Computed binding of a nanobody to a thiol-disulfide isomerase

The target is a thiol-disulfide isomerase from the FCB group of bacteria, and the sequence shown may be one domain of it: MVLFFSVSLLGCKSTSDNLSWKENLDEALKTAQLENKTVLVNFTGSDWCIWCKRLNEEVFSKPEFAEYAEKNLVLVKIDFPREKEQTQETKFYNQQLAAQYKIEGYPTIVLLRKDGSQLGVTGYQEGGATSYVQHLQSFK
The binder is a nanobody, with residues numbered sequentially along the chain, and its starting sequence is: QVQLVESGGGLVQAGGSLRLSCAASGSLSEYNSMGWYRQAPGKQRELVAAIFNNGNIGYADSVKGRFTLSRDNAKNTVYLQMNSLKPEDTAVYYCNVLLNRFYWGQGTQVTVSS

Computed backbone of the complex, before any changes:
Amino acid sequence: MVLFFSVSLLGCKSTSDNLSWKENLDEALKTAQLENKTVLVNFTGSDWCIWCKRLNEEVFSKPEFAEYAEKNLVLVKIDFPREKEQTQETKFYNQQLAAQYKIEGYPTIVLLRKDGSQLGVTGYQEGGATSYVQHLQSFK
Amino acid sequence: QVQLVESGGGLVQAGGSLRLSCAASGSLSEYNSMGWYRQAPGKQRELVAAIFNNGNIGYADSVKGRFTLSRDNAKNTVYLQMNSLKPEDTAVYYCNVLLNRFYWGQGTQVTVSS
């Protein structure tokens, strides 16, 4: 007697895999202007920053964030890795951008209006994706 | 906590040279980057040159070919050799490192007279 079990990957869904994270702020601002959206700039250390990894796992990878972002945000990732390769041009660009926005730590989330003016600055928050979306909305 | 000590600024005539030094309290191999920014009166602070954790060095376009960044790991020190100086290079020069955050020195004045 052979039992066949259909393997269903329950809970193995990430709508965040469909999110587009840009690496260039000027491109993101152009898109935000055309689509009437806010720009979220994530200054992060993807392969070393523990709080950056928690923010990604607890918020950015969740469907509640993806649904909000698809309608409301243009996403920009400005990464400062220690082991992952980047071109010299990207490293220099990212550091110049961090100086422009006076970034002192990671993660730092900068919200920009479509005209490039700063709407707010935040970082890691406990409470998960739904709470974080409400937190982002408070900067209106 | 990272402490940074800059030296080597001063007054120089156009076409001249200066060498800036920045000694760090920690090992250079621990930093994601180390380098120099500058801020002229009424301008935003701009990245001039940095050595990154992969050993590569980047320069602002305005200084390429004139400035050279180097390091001495034994002394935990980076150097900025500034040649062919121009009046537009006049600024306060800040040493900077990136570790878990950005750390800044207090700055050293460079003045290039015409």
Everything reported here, structures and binding outcomes alike, comes from computation; nothing has been measured in an assay.

Binding of the target by this binder after E30S/G58I/L99K is predicted to deteriorate greatly. The starting design therefore remains the parent sequence, the best design so far, against which each step is compared. In the parent sequence, Glu30 in CDR1 has no steady contact with the target, Gly58 in CDR2 lightly touches target Gln88 and Phe92, and Leu99 in CDR3 makes a hydrogen bond through its backbone to target Arg82. The variant cannot be placed reliably on the target, so its new contacts are unknown. Lys99 would bring a positive charge near the positively charged Arg82, which may contribute, but the three replacements cannot be separated here.

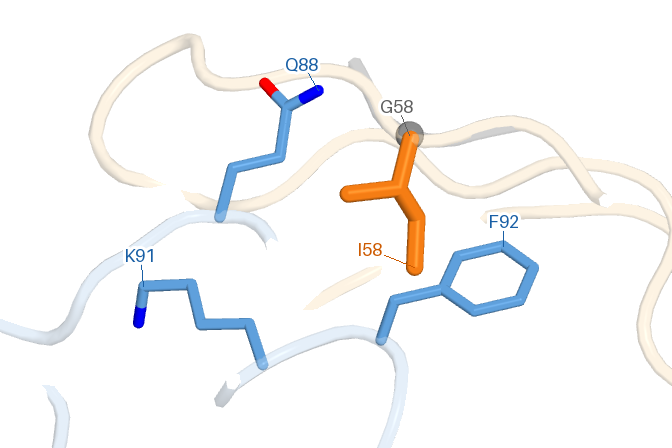
Close-up of G58I, with the variant laid onto the earlier design's pose and target residues Gln88, Lys91 and Phe92 drawn; the old side chain is gray, the new one orange and the target blue. Dashes in these pictures mark polar contacts in a single prediction; the description keeps to bonds found in a majority of the models.

With Y59F/L98F/N100P, the binder is predicted to hold the target much more firmly, and all three replacements enter the parent sequence. In CDR3, Leu98 packs against target Phe80 and Tyr106; Phe98 keeps Phe80 and exchanges Tyr106 for Gln95. Asn100 only grazes the target, whereas Pro100 packs against Trp48, Phe80 and Tyr106 and forms a backbone hydrogen bond to Tyr106. In CDR2, residue 59 touches Phe92 lightly before and after. Some contacts disappear, including the hydrogen bond from the side chain of Asn53 to the backbone of Arg82. The gain probably reflects the better fit of nonpolar CDR3 side chains to this aromatic patch, although the replacements arrive together and their shares are unknown.

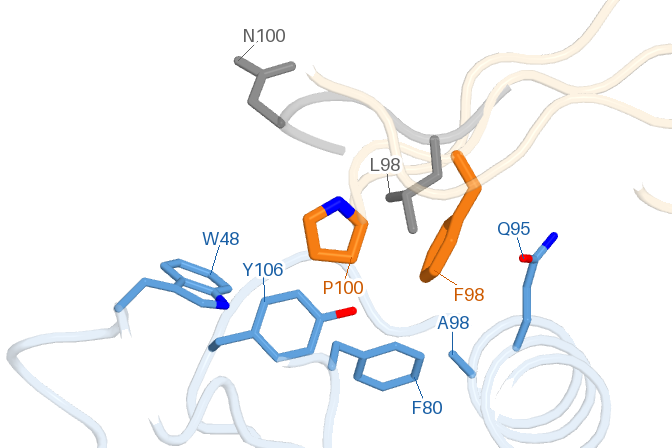
Close-up of L98F and N100P, with the old binder laid onto the new pose and target residues Trp48, Phe80, Gln95, Ala98 and Tyr106 drawn.

If we introduce F59Y/L99D, what we will see, according to the prediction, is tighter binding, by a plain margin. Both replacements are carried forward. The first restores the tyrosine of the starting design in CDR2, and its light touch on target Phe92 is the same with either residue. At position 99 in CDR3, neither leucine nor aspartate has a steady contact with the target. The modelled contacts thus leave the improvement unexplained, and it cannot be assigned to either replacement. One possibility is that the negative charge of Asp99 suits the general neighborhood of Arg82, but no direct contact supports this.

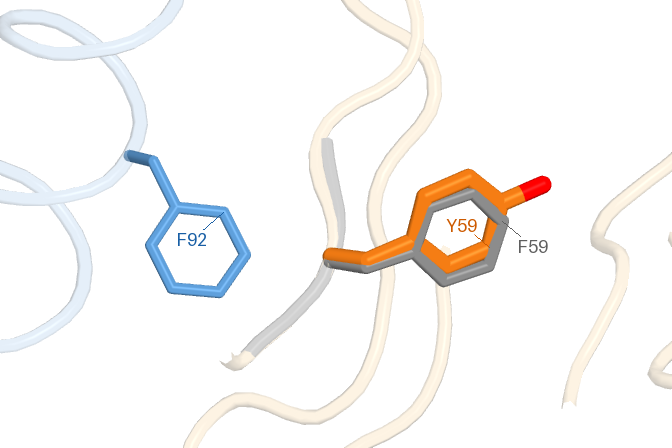
Close-up of F59Y, with target residue Phe92 drawn.

The N53I variant shows reduced predicted binding to the target, and the parent sequence is kept. Asn53 lies in CDR2, where it lightly touches target Lys91. Ile53 has no steady contact at all. The lost contact is small, but the direction is reasonable: a polar asparagine is probably a better neighbor for a charged lysine than a purely hydrocarbon side chain is.

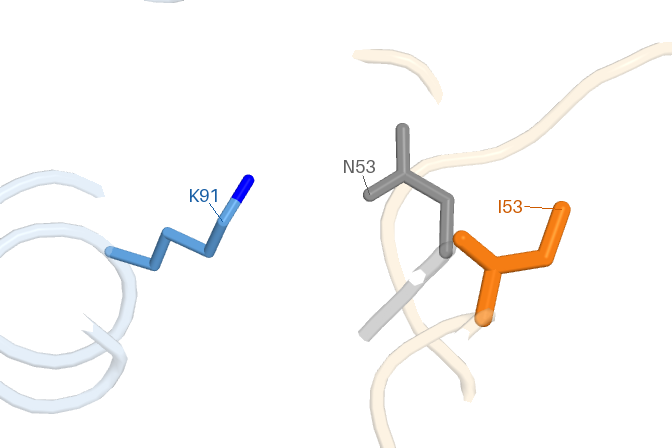
Close-up of N53I, with target residue Lys91 drawn.

Binding of the target by this binder after P100A is predicted to deteriorate, and the proline is retained. Pro100, in CDR3, packs against target Trp48, Phe80 and Tyr106. Ala100 still packs against Trp48 and Tyr106, and its backbone still forms the hydrogen bond to Tyr106, but the packing against Phe80 is gone. Phe102 gains a contact with Gln95, which does not appear to compensate. Since this replacement is made alone, the loss can be attributed to it, and the likely reason is that alanine is too small to fill the space.

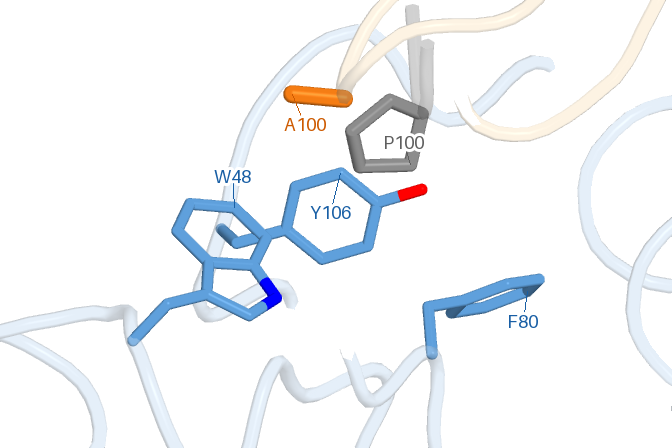
Close-up of P100A, with target residues Trp48, Phe80 and Tyr106 drawn.

With Y59R, the binder is predicted to hold the target less firmly, so the parent sequence does not change. Tyr59 sits at the edge of the CDR2 contact, touching target Phe92 lightly, and Arg59 does the same. The contacts therefore do not account for the loss. A plausible inference is that a charged side chain is less at ease beside the aromatic ring of Phe92 than tyrosine is.

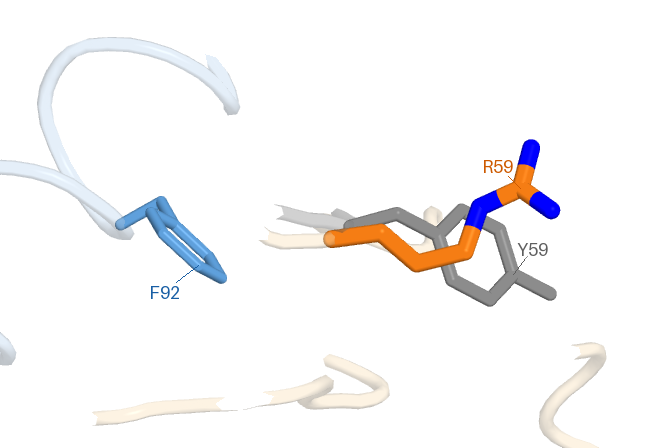
Close-up of Y59R, with target residue Phe92 drawn.

If we introduce F52S/F102W, what we will see is, by prediction, much looser binding, and neither replacement is kept. Phe52 in CDR2 packs against target Gln88, Lys91 and Phe92, while Phe102 in CDR3 packs against Ala98 and Ala99. The model does not settle on a dependable arrangement for the variant, so the new contacts cannot be described. Serine is small and polar and cannot replace the broad nonpolar surface of Phe52, which may be part of the problem; the share due to Trp102 is unresolved.

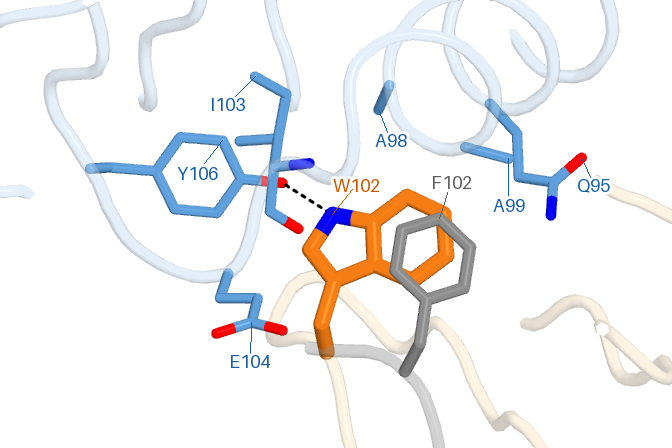
Close-up of F102W, with target residues Gln95, Ala98, Ala99, Ile103, Glu104 and Tyr106 drawn.

The N56E variant shows improved predicted binding to the target, by a plain margin, and Glu56 joins the parent sequence. Residue 56 is in CDR2 and packs against target Gln88 both as asparagine and as glutamate. No listed contact changes, so the structure does not explain the gain directly. The replacement adds a negative charge in a region that includes the positively charged Lys91, and a general attraction between them may help.

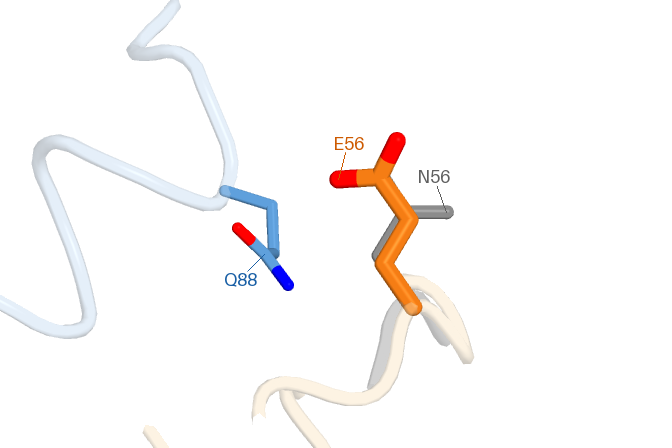
Close-up of N56E, with target residue Gln88 drawn.

Binding of the target by this binder after A50S/I57E/F102W is predicted to deteriorate greatly, and the parent sequence stands. In CDR2, Ala50 only touches target Phe92, whereas Ser50 hydrogen-bonds to Gln95; residue 57 keeps its backbone hydrogen bond to Gln88. In CDR3, Trp102 keeps Ala98, loses Ala99, and gains packing against Glu104 and hydrogen bonds to Tyr106 and the backbone of Ile103. Glu56 also forms a salt bridge with Lys91. Against these gains, Phe52 loses its packing on Gln88 and Phe92, and Tyr37 its hydrogen bond to Gln95. The disturbed packing of Phe52 may outweigh the new polar contacts, but no single replacement can be blamed.

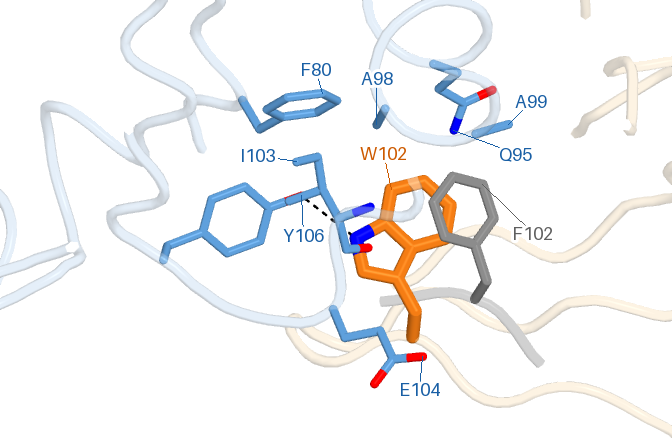
Close-up of F102W, with target residues Phe80, Gln95, Ala98, Ala99, Ile103, Glu104 and Tyr106 drawn.

With F52Q/I57N/P100T, the binder is predicted to hold the target much less firmly, and the parent sequence is unchanged. Gln52 merely touches target Gln88 and Lys91, where Phe52 packs against both and against Phe92. Asn57 lacks the backbone hydrogen bond that Ile57 makes to Gln88. Thr100 keeps the packing on Trp48 and Tyr106 but loses Phe80 and the backbone hydrogen bond to Tyr106. The common thread is probably the exchange of nonpolar side chains for polar ones, though the individual effects remain mixed.

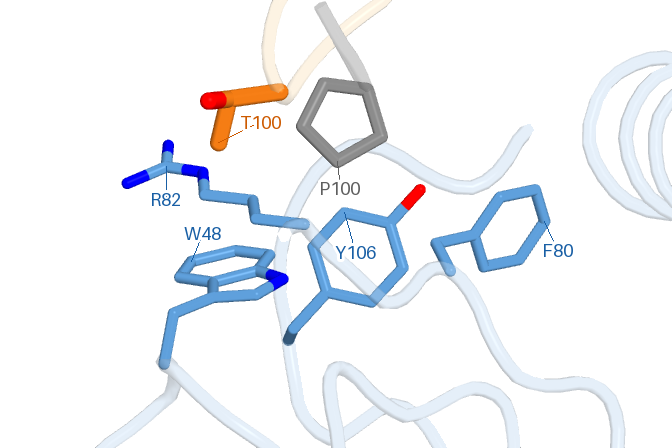
Close-up of P100T, with target residues Trp48, Phe80, Arg82 and Tyr106 drawn.

If we introduce F102I, what we will see is much looser binding, again as a prediction, and Phe102 is retained. Ile102 packs against the same two target residues in the helical region, Ala98 and Ala99. Elsewhere, Tyr37 gains a hydrogen bond to the backbone of Gln95, and Trp104 packs against Ala99. The contact list therefore does not explain so large a loss. Because the replacement stands alone, it does indicate that a nonpolar character is insufficient here, and the aromatic ring itself probably matters.

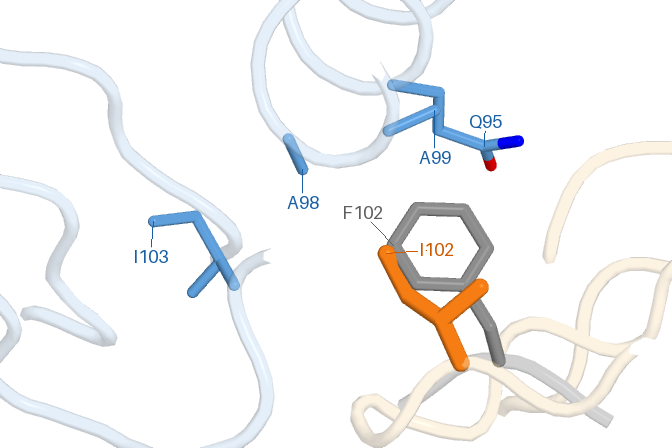
Close-up of F102I, with target residues Gln95, Ala98, Ala99 and Ile103 drawn.

The F52L/G58P variant shows greatly reduced predicted binding to the target, and the parent sequence is kept. Both positions are in CDR2: Phe52 packs against target Gln88, Lys91 and Phe92, and Gly58 lightly touches Gln88 and Phe92. No trustworthy placement emerges for the variant. Leucine is nonpolar but lacks the flat ring of phenylalanine, which may weaken the contact, while the effect of Pro58 cannot be isolated.

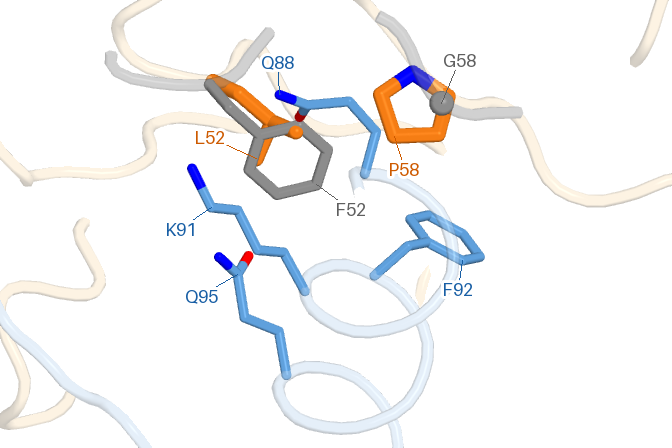
Close-up of F52L and G58P, with target residues Gln88, Lys91, Phe92 and Gln95 drawn.

Binding of the target by this binder after G58I is predicted to deteriorate greatly, and Gly58 remains. Ile58 makes more contact than glycine, packing against target Gln88, Lys91 and Phe92, and Glu56 gains a salt bridge with Lys91. However, Phe52 loses its packing on Gln88 and Phe92, and Asn96 loses its hydrogen bond to Gln95. The added bulk probably crowds Phe52 out of its place, so that one side chain's contacts are bought at the expense of another's.

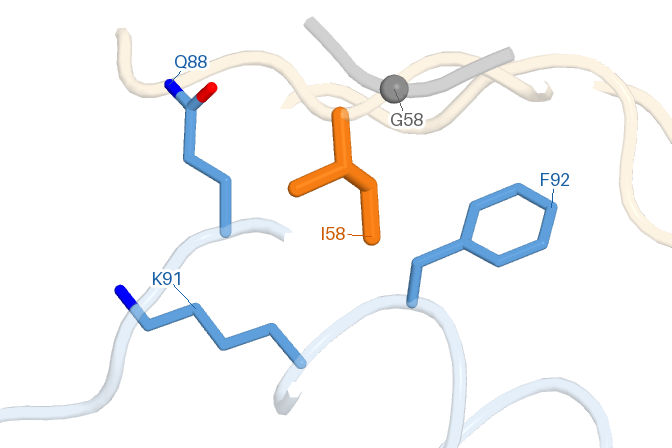
Close-up of G58I, with target residues Gln88, Lys91 and Phe92 drawn.

With F52I, the binder is predicted to hold the target much less firmly, and the phenylalanine stays. Ile52 still packs against target Lys91 and Phe92 but no longer against Gln88, and Pro100 loses Phe80. New polar contacts appear, namely a hydrogen bond from Tyr31 to Glu83 and a salt bridge from Glu56 to Lys91, yet the prediction remains poor. This replacement is made alone, and it suggests that the smaller, non-aromatic side chain does not cover the surface adequately.

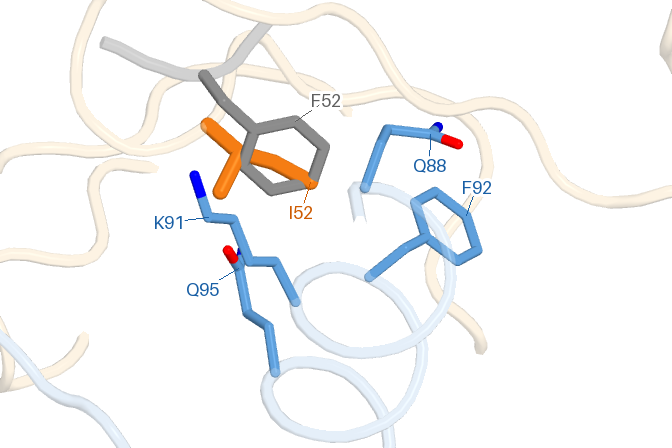
Close-up of F52I, with target residues Gln88, Lys91, Phe92 and Gln95 drawn.

If we introduce S33G/F52Y/P100V, what we will see is much looser predicted binding, and none of the three is adopted. Ser33 in CDR1 hydrogen-bonds to target Gln95; Gly33 has no side chain with which to do so. Tyr52 still packs against Gln88 and Lys91 and hydrogen-bonds to the backbone of Phe92, but no longer packs on that residue. Val100 only grazes Arg82 and Tyr106, losing most of what Pro100 provides. Hydrogen bonds from Tyr37 and Asn96 to Gln95, and from the backbone of Ile57 to Gln88, also vanish. The loss of several anchors at once is a likely cause, without showing which matters most.

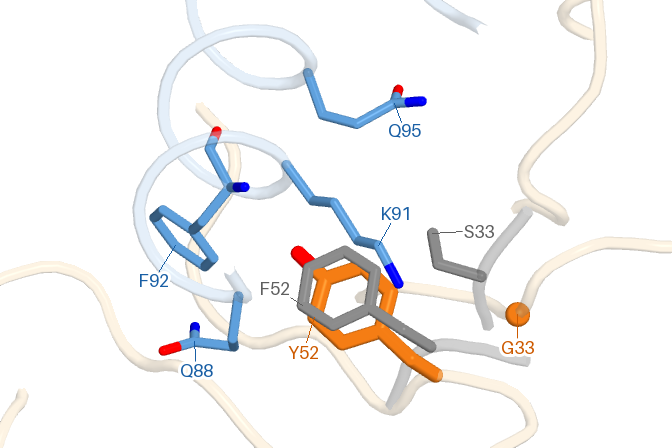
Close-up of S33G and F52Y, with target residues Gln88, Lys91, Phe92 and Gln95 drawn.

The best design overall is the parent sequence as it stands after N56E. It differs from the starting design by N56E/L98F/L99D/N100P and is predicted to bind far better: QVQLVESGGGLVQAGGSLRLSCAASGSLSEYNSMGWYRQAPGKQRELVAAIFNNGEIGYADSVKGRFTLSRDNAKNTVYLQMNSLKPEDTAVYYCNVFDPRFYWGQGTQVTVSS

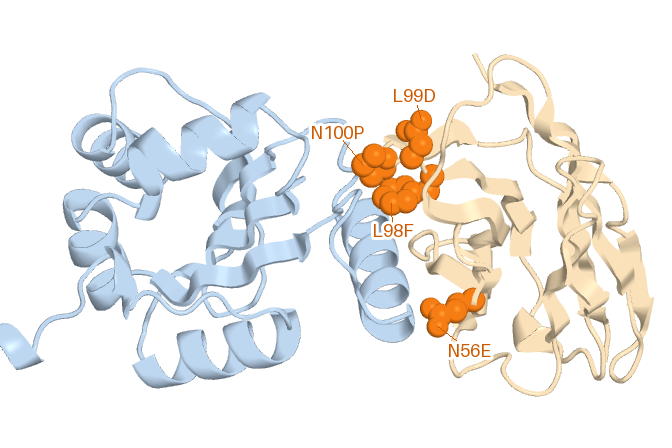
The whole final complex, with the target in pale blue, the binder in pale orange, and the side chains that differ from the starting design as orange spheres.

Taken together, the predictions favor a binder that places aromatic and nonpolar side chains on the target's helical surface and the adjoining loops. Position 52 calls for phenylalanine against Gln88, Lys91 and Phe92: isoleucine alone is much worse, and serine, glutamine, leucine and tyrosine all appear in failing combinations. Position 102 likewise favors phenylalanine against Ala98 and Ala99; isoleucine alone is much worse, and tryptophan fails in both combinations tried. At position 100, proline suits the pocket of Trp48, Phe80 and Tyr106 better than alanine does, and threonine and valine fare poorly in company with other changes. Phe98 arrives in a successful combination, so its own value is likely but unproven.

Around this core, position 58 should stay small, since isoleucine there costs much even alone. Glutamate is favored at 56, asparagine over isoleucine at 53, and tyrosine over arginine at 59, whereas tyrosine and phenylalanine at 59 are not separated. Asp99 is acceptable and possibly helpful. Ser33, Tyr37 and Asn96 supply hydrogen bonds to Gln95 that seem worth preserving, as does the backbone hydrogen bond from Ile57 to Gln88. What the predictions advise against is trimming or replacing the aromatic anchors, adding bulk beside Phe52, and counting new polar contacts as a gain when they come with the loss of that packing.